Shaping a minibinder against an actinomycete glyoxalase

The target is a glyoxalase from Actinomycetes, possibly one domain of it: MSDVPPVPAGYPTISPGLAIAGAADAVEFYKRVLGATERMRVPGPDDTVMHCELLIGNSVLMLGDPAPDMAFRDPHSIGGTPVNLYVYLPDMDAAHAAALAGGATEISAPETQFYGDRTASFVDPWGHQWTVATHVEDIEPEEMQRRMDQLGS

The starting design is an 88-residue helical minibinder: GLTASEIIEELKGLTPFQQLFFLLAYYNEHQDIELLREYLERAASDFSPKEVKDLTKMIDAIEEQPNIERAMRNIMDRYGYLLKKRRR

The site centres on the target's strands from Met40 to His51, with an acidic turn at Asp46 and Asp47. Binder helix 2 lies against target Pro45 and Met50, helix 4 passes the turn, and helix 5 crosses target Val42, Met50 and His51 to reach the neighbouring loops.

All structures and binding effects here are computed predictions, not experimental findings. Each design makes replacements in the best binder so far, called the reference, and is compared with it.

Could you estimate whether Asn74→Phe strengthens, weakens or preserves binding?

Result: Strengthens it greatly, by this estimate, and this becomes the reference. On helix 5, Asn74 rests against only target His51, while phenylalanine also reaches target Tyr11 and Met62. The ring probably fills an aromatic and nonpolar patch that the small amide leaves uncovered.

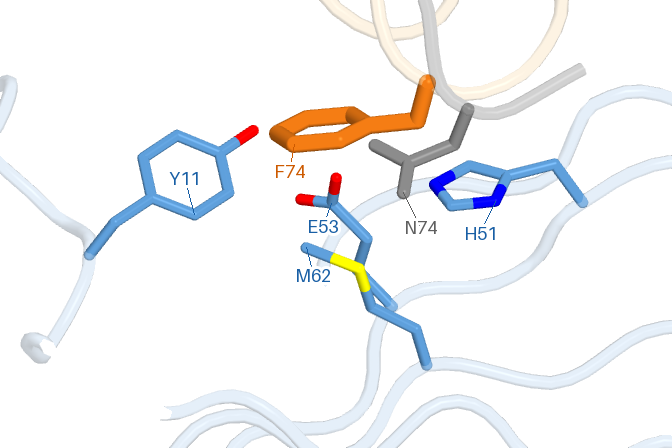
Asn74→Phe, with the old side chain gray, the new one orange, and target Tyr11, His51, Glu53 and Met62 blue. The close-ups each come from a single predicted structure, whose polar contacts are dashed; the text counts only contacts that most of the models share.

Does the Ala71→Ile design retain less predicted affinity than the reference?

Result: Yes, far less, so alanine stays. Ala71 on helix 5 lies against target His51, and isoleucine adds target Met40. However, helix 2 loses contacts with target Gly44, Pro45 and Met50, suggesting that the branched side chain props the binder away from the strands.

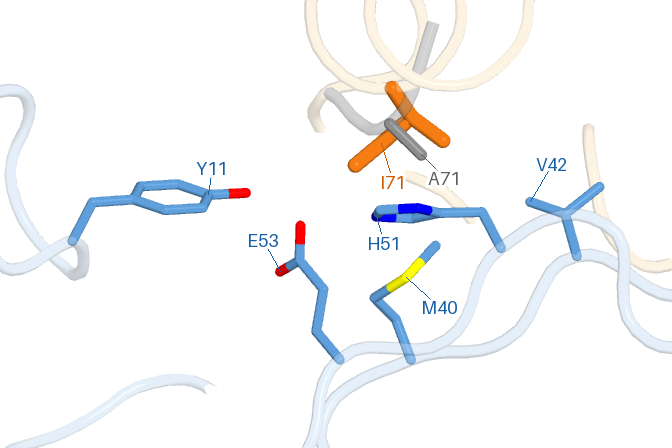
Ala71→Ile beside target Met40, Val42 and His51.

Does Lys53→Arg favour binding or disfavour it?

Result: Favours it, in the model, and arginine is carried forward. Lys53 on helix 4 has no lasting target contact, whereas arginine forms a salt bridge with target Asp47. Its longer reach and broad charged tip probably suit the acidic turn.

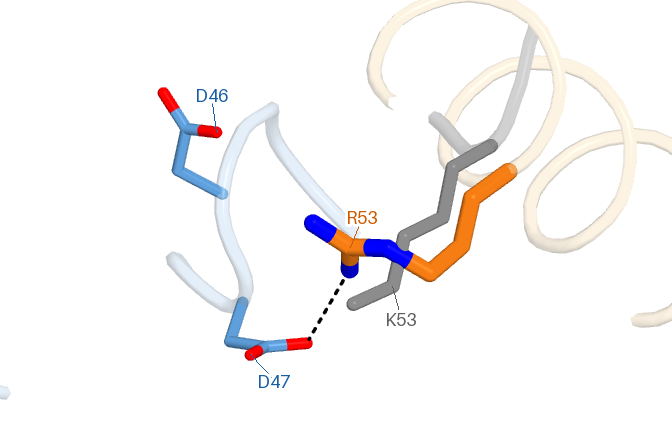
Lys53→Arg near target Asp46 and Asp47.

True or false: with Phe21→Leu, Ile75→Met and Leu82→Gly, the binder no longer binds as well as the reference.

Result: True; it is predicted to bind far less well, and none is kept. Position 21 on helix 2 still only grazes the target, and Met75 meets the same target Val42, Met50 and His51 as isoleucine. Gly82 gives up a faint contact with target Asp69 and may loosen helix 5. Binder Met58 and Ile68 both leave target Val42, but no single replacement can be blamed.

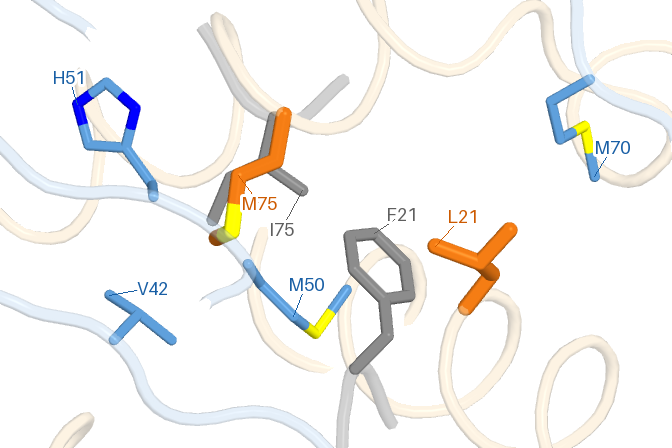
Ile75→Met and Phe21→Leu with target Val42, Met50, His51 and Met70.

What is your best estimate: does Phe21→Tyr strengthen, weaken or preserve binding?

Result: Weakens it sharply, by this estimate, and the reference stands. Phe21 brushes target Met50, while tyrosine holds no contact, and binder Met58 slips off target Val42 and Pro43. The added hydroxyl may be hard to accommodate in nonpolar surroundings.

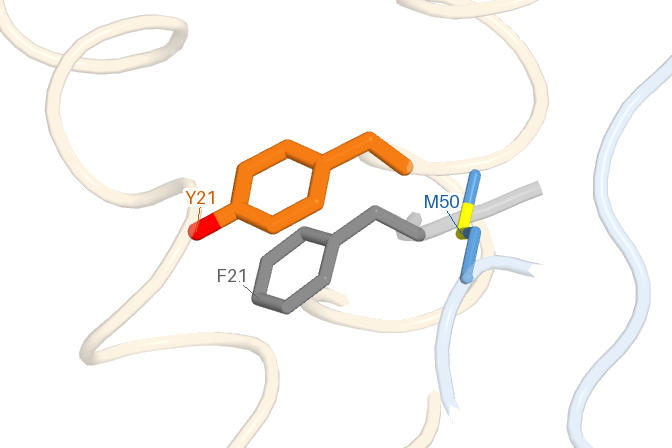
Phe21→Tyr near target Met50.

Does the Phe17→Leu design retain less affinity than the reference?

Result: Yes, it is predicted to retain less, so phenylalanine stays. Phe17 on helix 2 leans on target Met50, and leucine meets target Pro45 instead. In this setting, the smaller side chain may cover the nonpolar surface less well.

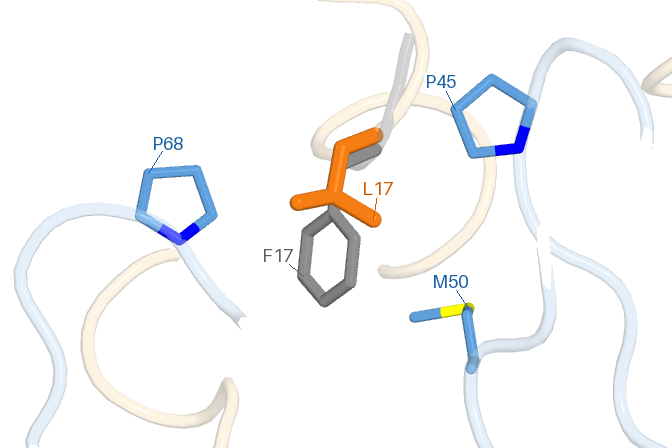
Phe17→Leu among target Pro45, Met50 and Pro68.

Do Phe74→Thr, Ile75→Asn and Arg78→Met together favour binding or disfavour it?

Result: They disfavour it strongly in the prediction, and are dropped. In the reference, these helix 5 residues cover target Tyr11, Val42, Met50, His51, Met62 and Phe72. The new design cannot be placed reliably, so its contacts are unknown. Losing two central hydrophobic side chains is a plausible cause, though the effects cannot be separated.

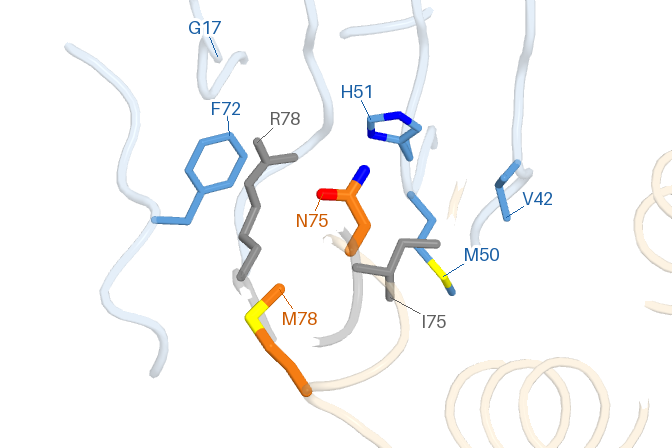
Arg78→Met and Ile75→Asn, laid onto the earlier design's pose, with target Val42, Met50, His51 and Phe72.

True or false: with Pro16→Leu, Asp54→Met and Ala71→His, binding falls short of the reference.

Result: True; computed binding is far poorer, and the reference is unchanged. Originally, binder Pro16 and Asp54 touch target Pro45, Asp54 hydrogen-bonds to the backbone of target Asp46, and Ala71 meets target His51. No trustworthy arrangement emerges for the new design. Crowding at 71 and the loss of a polar side chain at 54 could both contribute.

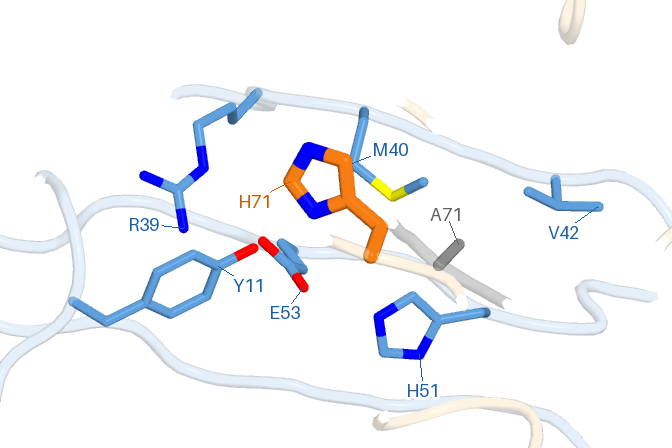
Ala71→His with target Tyr11, Met40, Val42 and His51.

Would you estimate that Asp54→Asn strengthens, weakens or preserves binding?

Result: Strengthens it, by this estimate, and Asn54 joins the reference. Aspartate on helix 4 puts a negative charge beside target Asp46. Asparagine keeps the contact with target Pro45 and the backbone hydrogen bond, and adds a hydrogen bond to the Asp46 side chain. A neutral amide of similar shape apparently turns repulsion into pairing. Binder Arg78 also gains a hydrogen bond to target His51.

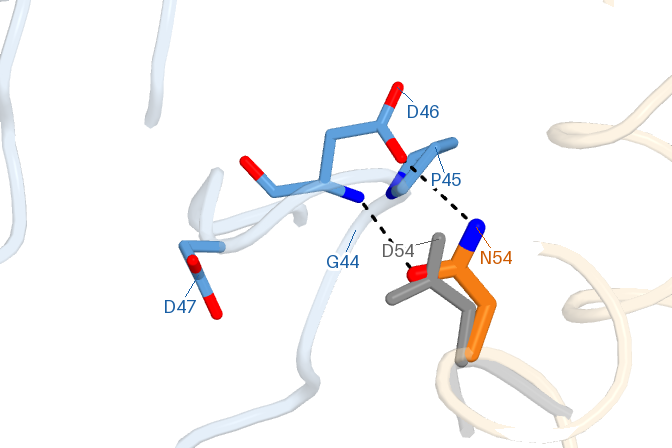
Asp54→Asn beside target Pro45, Asp46 and Asp47.

Does the Arg78→Trp design hold less affinity than the reference?

Result: Yes, much less, as modelled, so arginine remains. Arg78 on helix 5 lies against target Phe72 and hydrogen-bonds to target His51 and the Met50 backbone. Tryptophan keeps only the Phe72 contact, suggesting that aromatic bulk cannot substitute for those bonds.

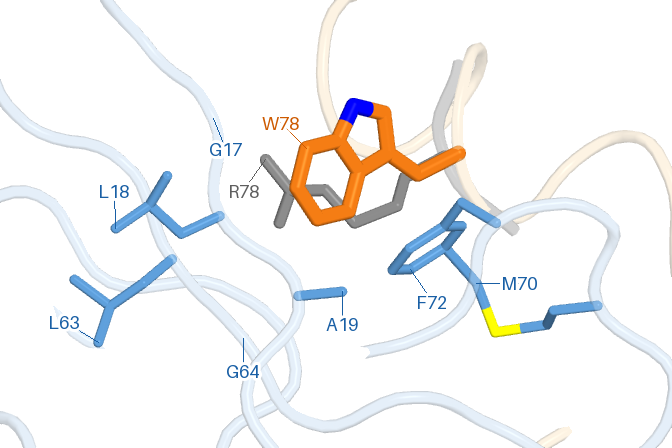
Arg78→Trp with target Leu63, Gly64, Met70 and Phe72.

Does combining Phe17→Leu, Leu20→Ala and Arg86→Lys favour binding or disfavour it?

Result: Neither, it seems from the prediction, and the reference stays. On helix 2, Leu17 keeps target Met50 but loses Pro45. Leu20 covers target Gly44, Pro45 and Met50, whereas alanine only skims Pro43 and Met50. Loop position 86 has no stable contact either way. The contacts do not explain why this set is tolerated when Phe17→Leu alone sets an earlier reference back.

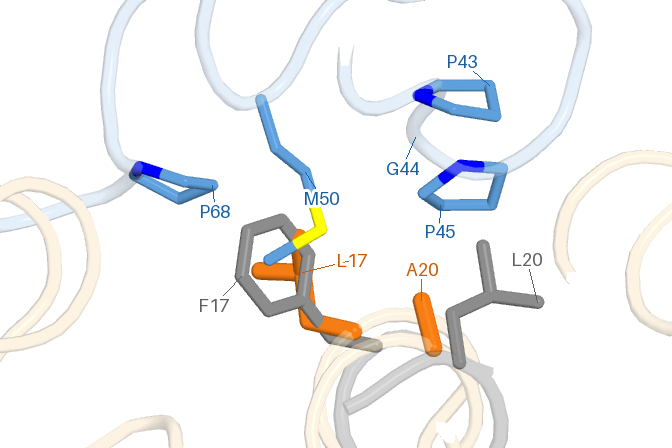
Leu20→Ala and Phe17→Leu with target Pro43, Gly44, Pro45 and Met50.

True or false: with Asn67→Asp, the binder no longer binds as well as the reference.

Result: False; it is expected to bind about as well, though the replacement is not adopted. Either residue in this loop makes only glancing contact with target Met40, so the new charge probably has little to act on.

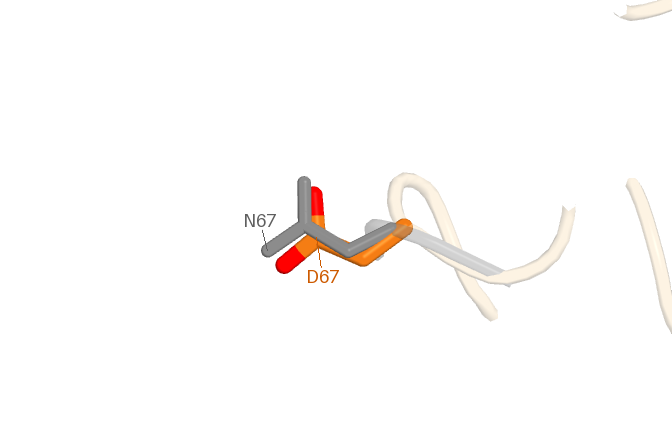
Asn67→Asp, with no target residue close enough to draw.

By your best estimate, does Leu24→Asn strengthen, weaken or preserve binding?

Result: Weakens it greatly, by this estimate, so leucine is retained. Leu24 only brushes target Val42. Asparagine loses that touch, and binder Phe17 and Leu20 both leave target Pro45. Leucine may matter mainly as hydrophobic support that positions helix 2.

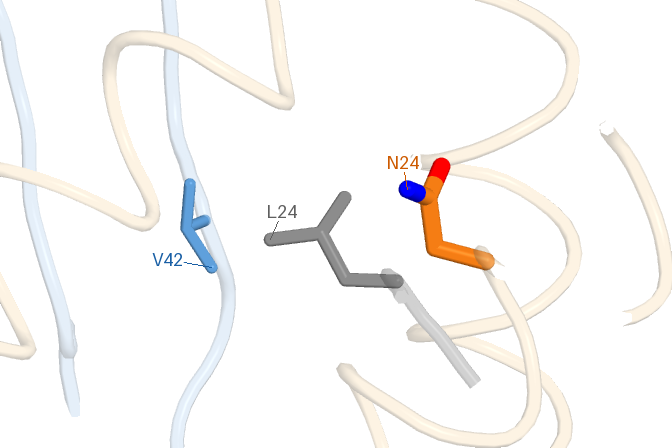
Leu24→Asn near target Val42.

Does the Asn54→Ser design retain less affinity than the reference?

Result: Yes, its predicted affinity is far lower, and asparagine stays. Serine still bonds to the backbone of target Asp46, but loses the bond to its side chain and the contact with target Pro45. It seems too short to do all three jobs, so neutrality alone is probably insufficient here.

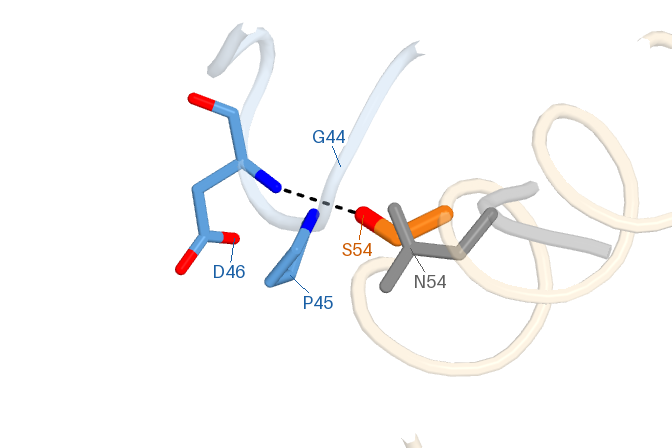
Asn54→Ser beside target Gly44, Pro45 and Asp46.

Does Ile68→Lys favour binding or disfavour it?

Result: Disfavours it heavily, in the model, and it is set aside. Ile68, at the start of helix 5, sits against target Val42. The lysine design has no dependable placement on the target, perhaps because burying a charge against valine is costly.

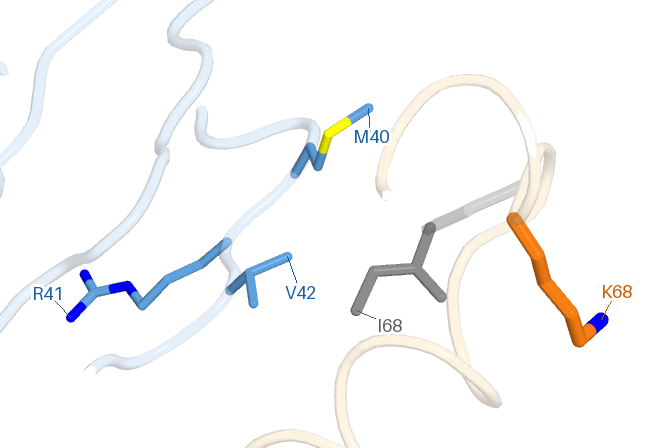
Ile68→Lys with target Met40, Arg41 and Val42.

True or false: with Leu2→Met, Ala71→Gly and Tyr81→Pro, the binder binds less well than the reference.

Result: False; it is predicted to bind better, and all three are carried forward. Loop position 2 makes no lasting contact before or after, and Pro81 meets target Met70 as tyrosine does. Where Ala71 presses on target His51, glycine only grazes His51 and Met40, while binder Arg70 gains a hydrogen bond to the backbone of target Ala9. Less bulk may let helix 5 settle closer, but glycine's share is not isolated.

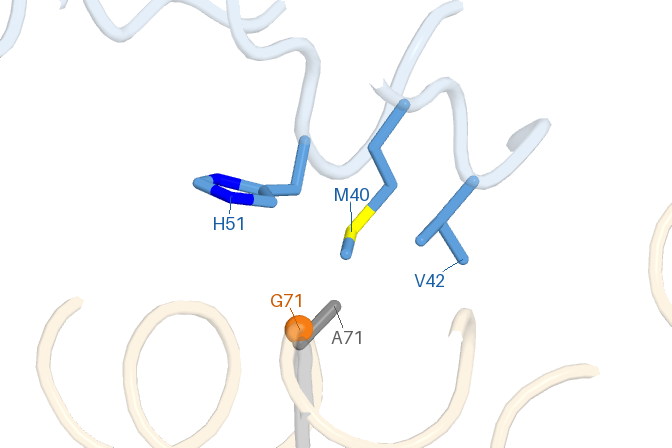
Ala71→Gly beside target Met40, Val42 and His51.

Could you estimate whether Asn54→Asp, Phe74→Gln and Arg78→Met together strengthen, weaken or preserve binding?

Result: They weaken it greatly, by this estimate, and none is kept. Asp54 again sets like charges together at target Asp46. Gln74 hydrogen-bonds to target His51 and touches Met62, but loses Tyr11. Met78 keeps target Phe72 but forfeits both of arginine's hydrogen bonds. Any of these could contribute.

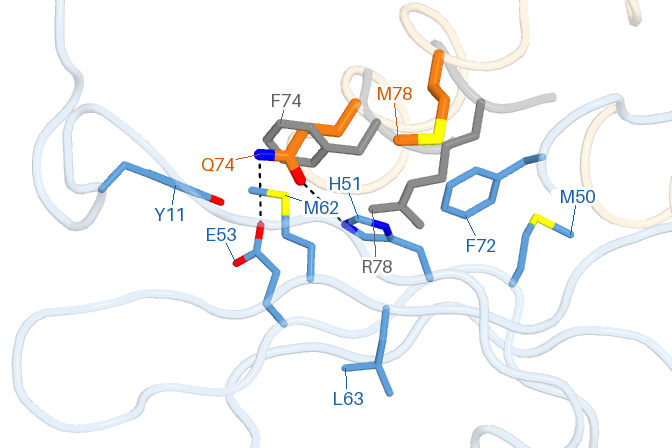
Phe74→Gln and Arg78→Met with target Tyr11, Met50, His51, Met62 and Phe72.

The best design overall carries Leu2→Met, Lys53→Arg, Asp54→Asn, Ala71→Gly, Asn74→Phe and Tyr81→Pro, and is predicted to bind far better than the start: GMTASEIIEELKGLTPFQQLFFLLAYYNEHQDIELLREYLERAASDFSPKEVRNLTKMIDAIEEQPNIERGMRFIMDRYGPLLKKRRR

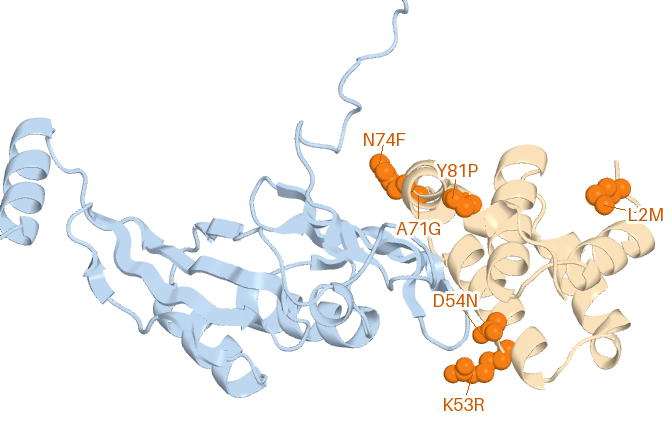
The final complex, with the target pale blue, the binder pale orange and the side chains that differ from the start as orange spheres.

What does this target want from a binder? The predictions favour a hydrophobic face on helix 5, with Phe74 against target Tyr11, His51 and Met62, and Ile68 and Ile75 over target Val42. Beside them, binder Arg78 and Tyr79 combine contact with target Phe72 and hydrogen bonds to the target's backbone. Position 71 appears to suit a very small residue, alanine or glycine.

At the target's acidic turn, they favour positive partners for Asp47, supplied by binder Arg53 and Lys57, and a neutral amide at binder position 54 to pair with target Asp46. On helix 2, nonpolar Pro16, Phe17 and Leu20 cover target Pro45 and Met50, with some latitude when 17 and 20 change together.

The predictions argue against bulk at binder position 71, an acid or serine at 54, lysine at 68 and tryptophan at 78. They also disfavour added polarity at Phe21 and Leu24, which appear to matter despite making little contact with the target.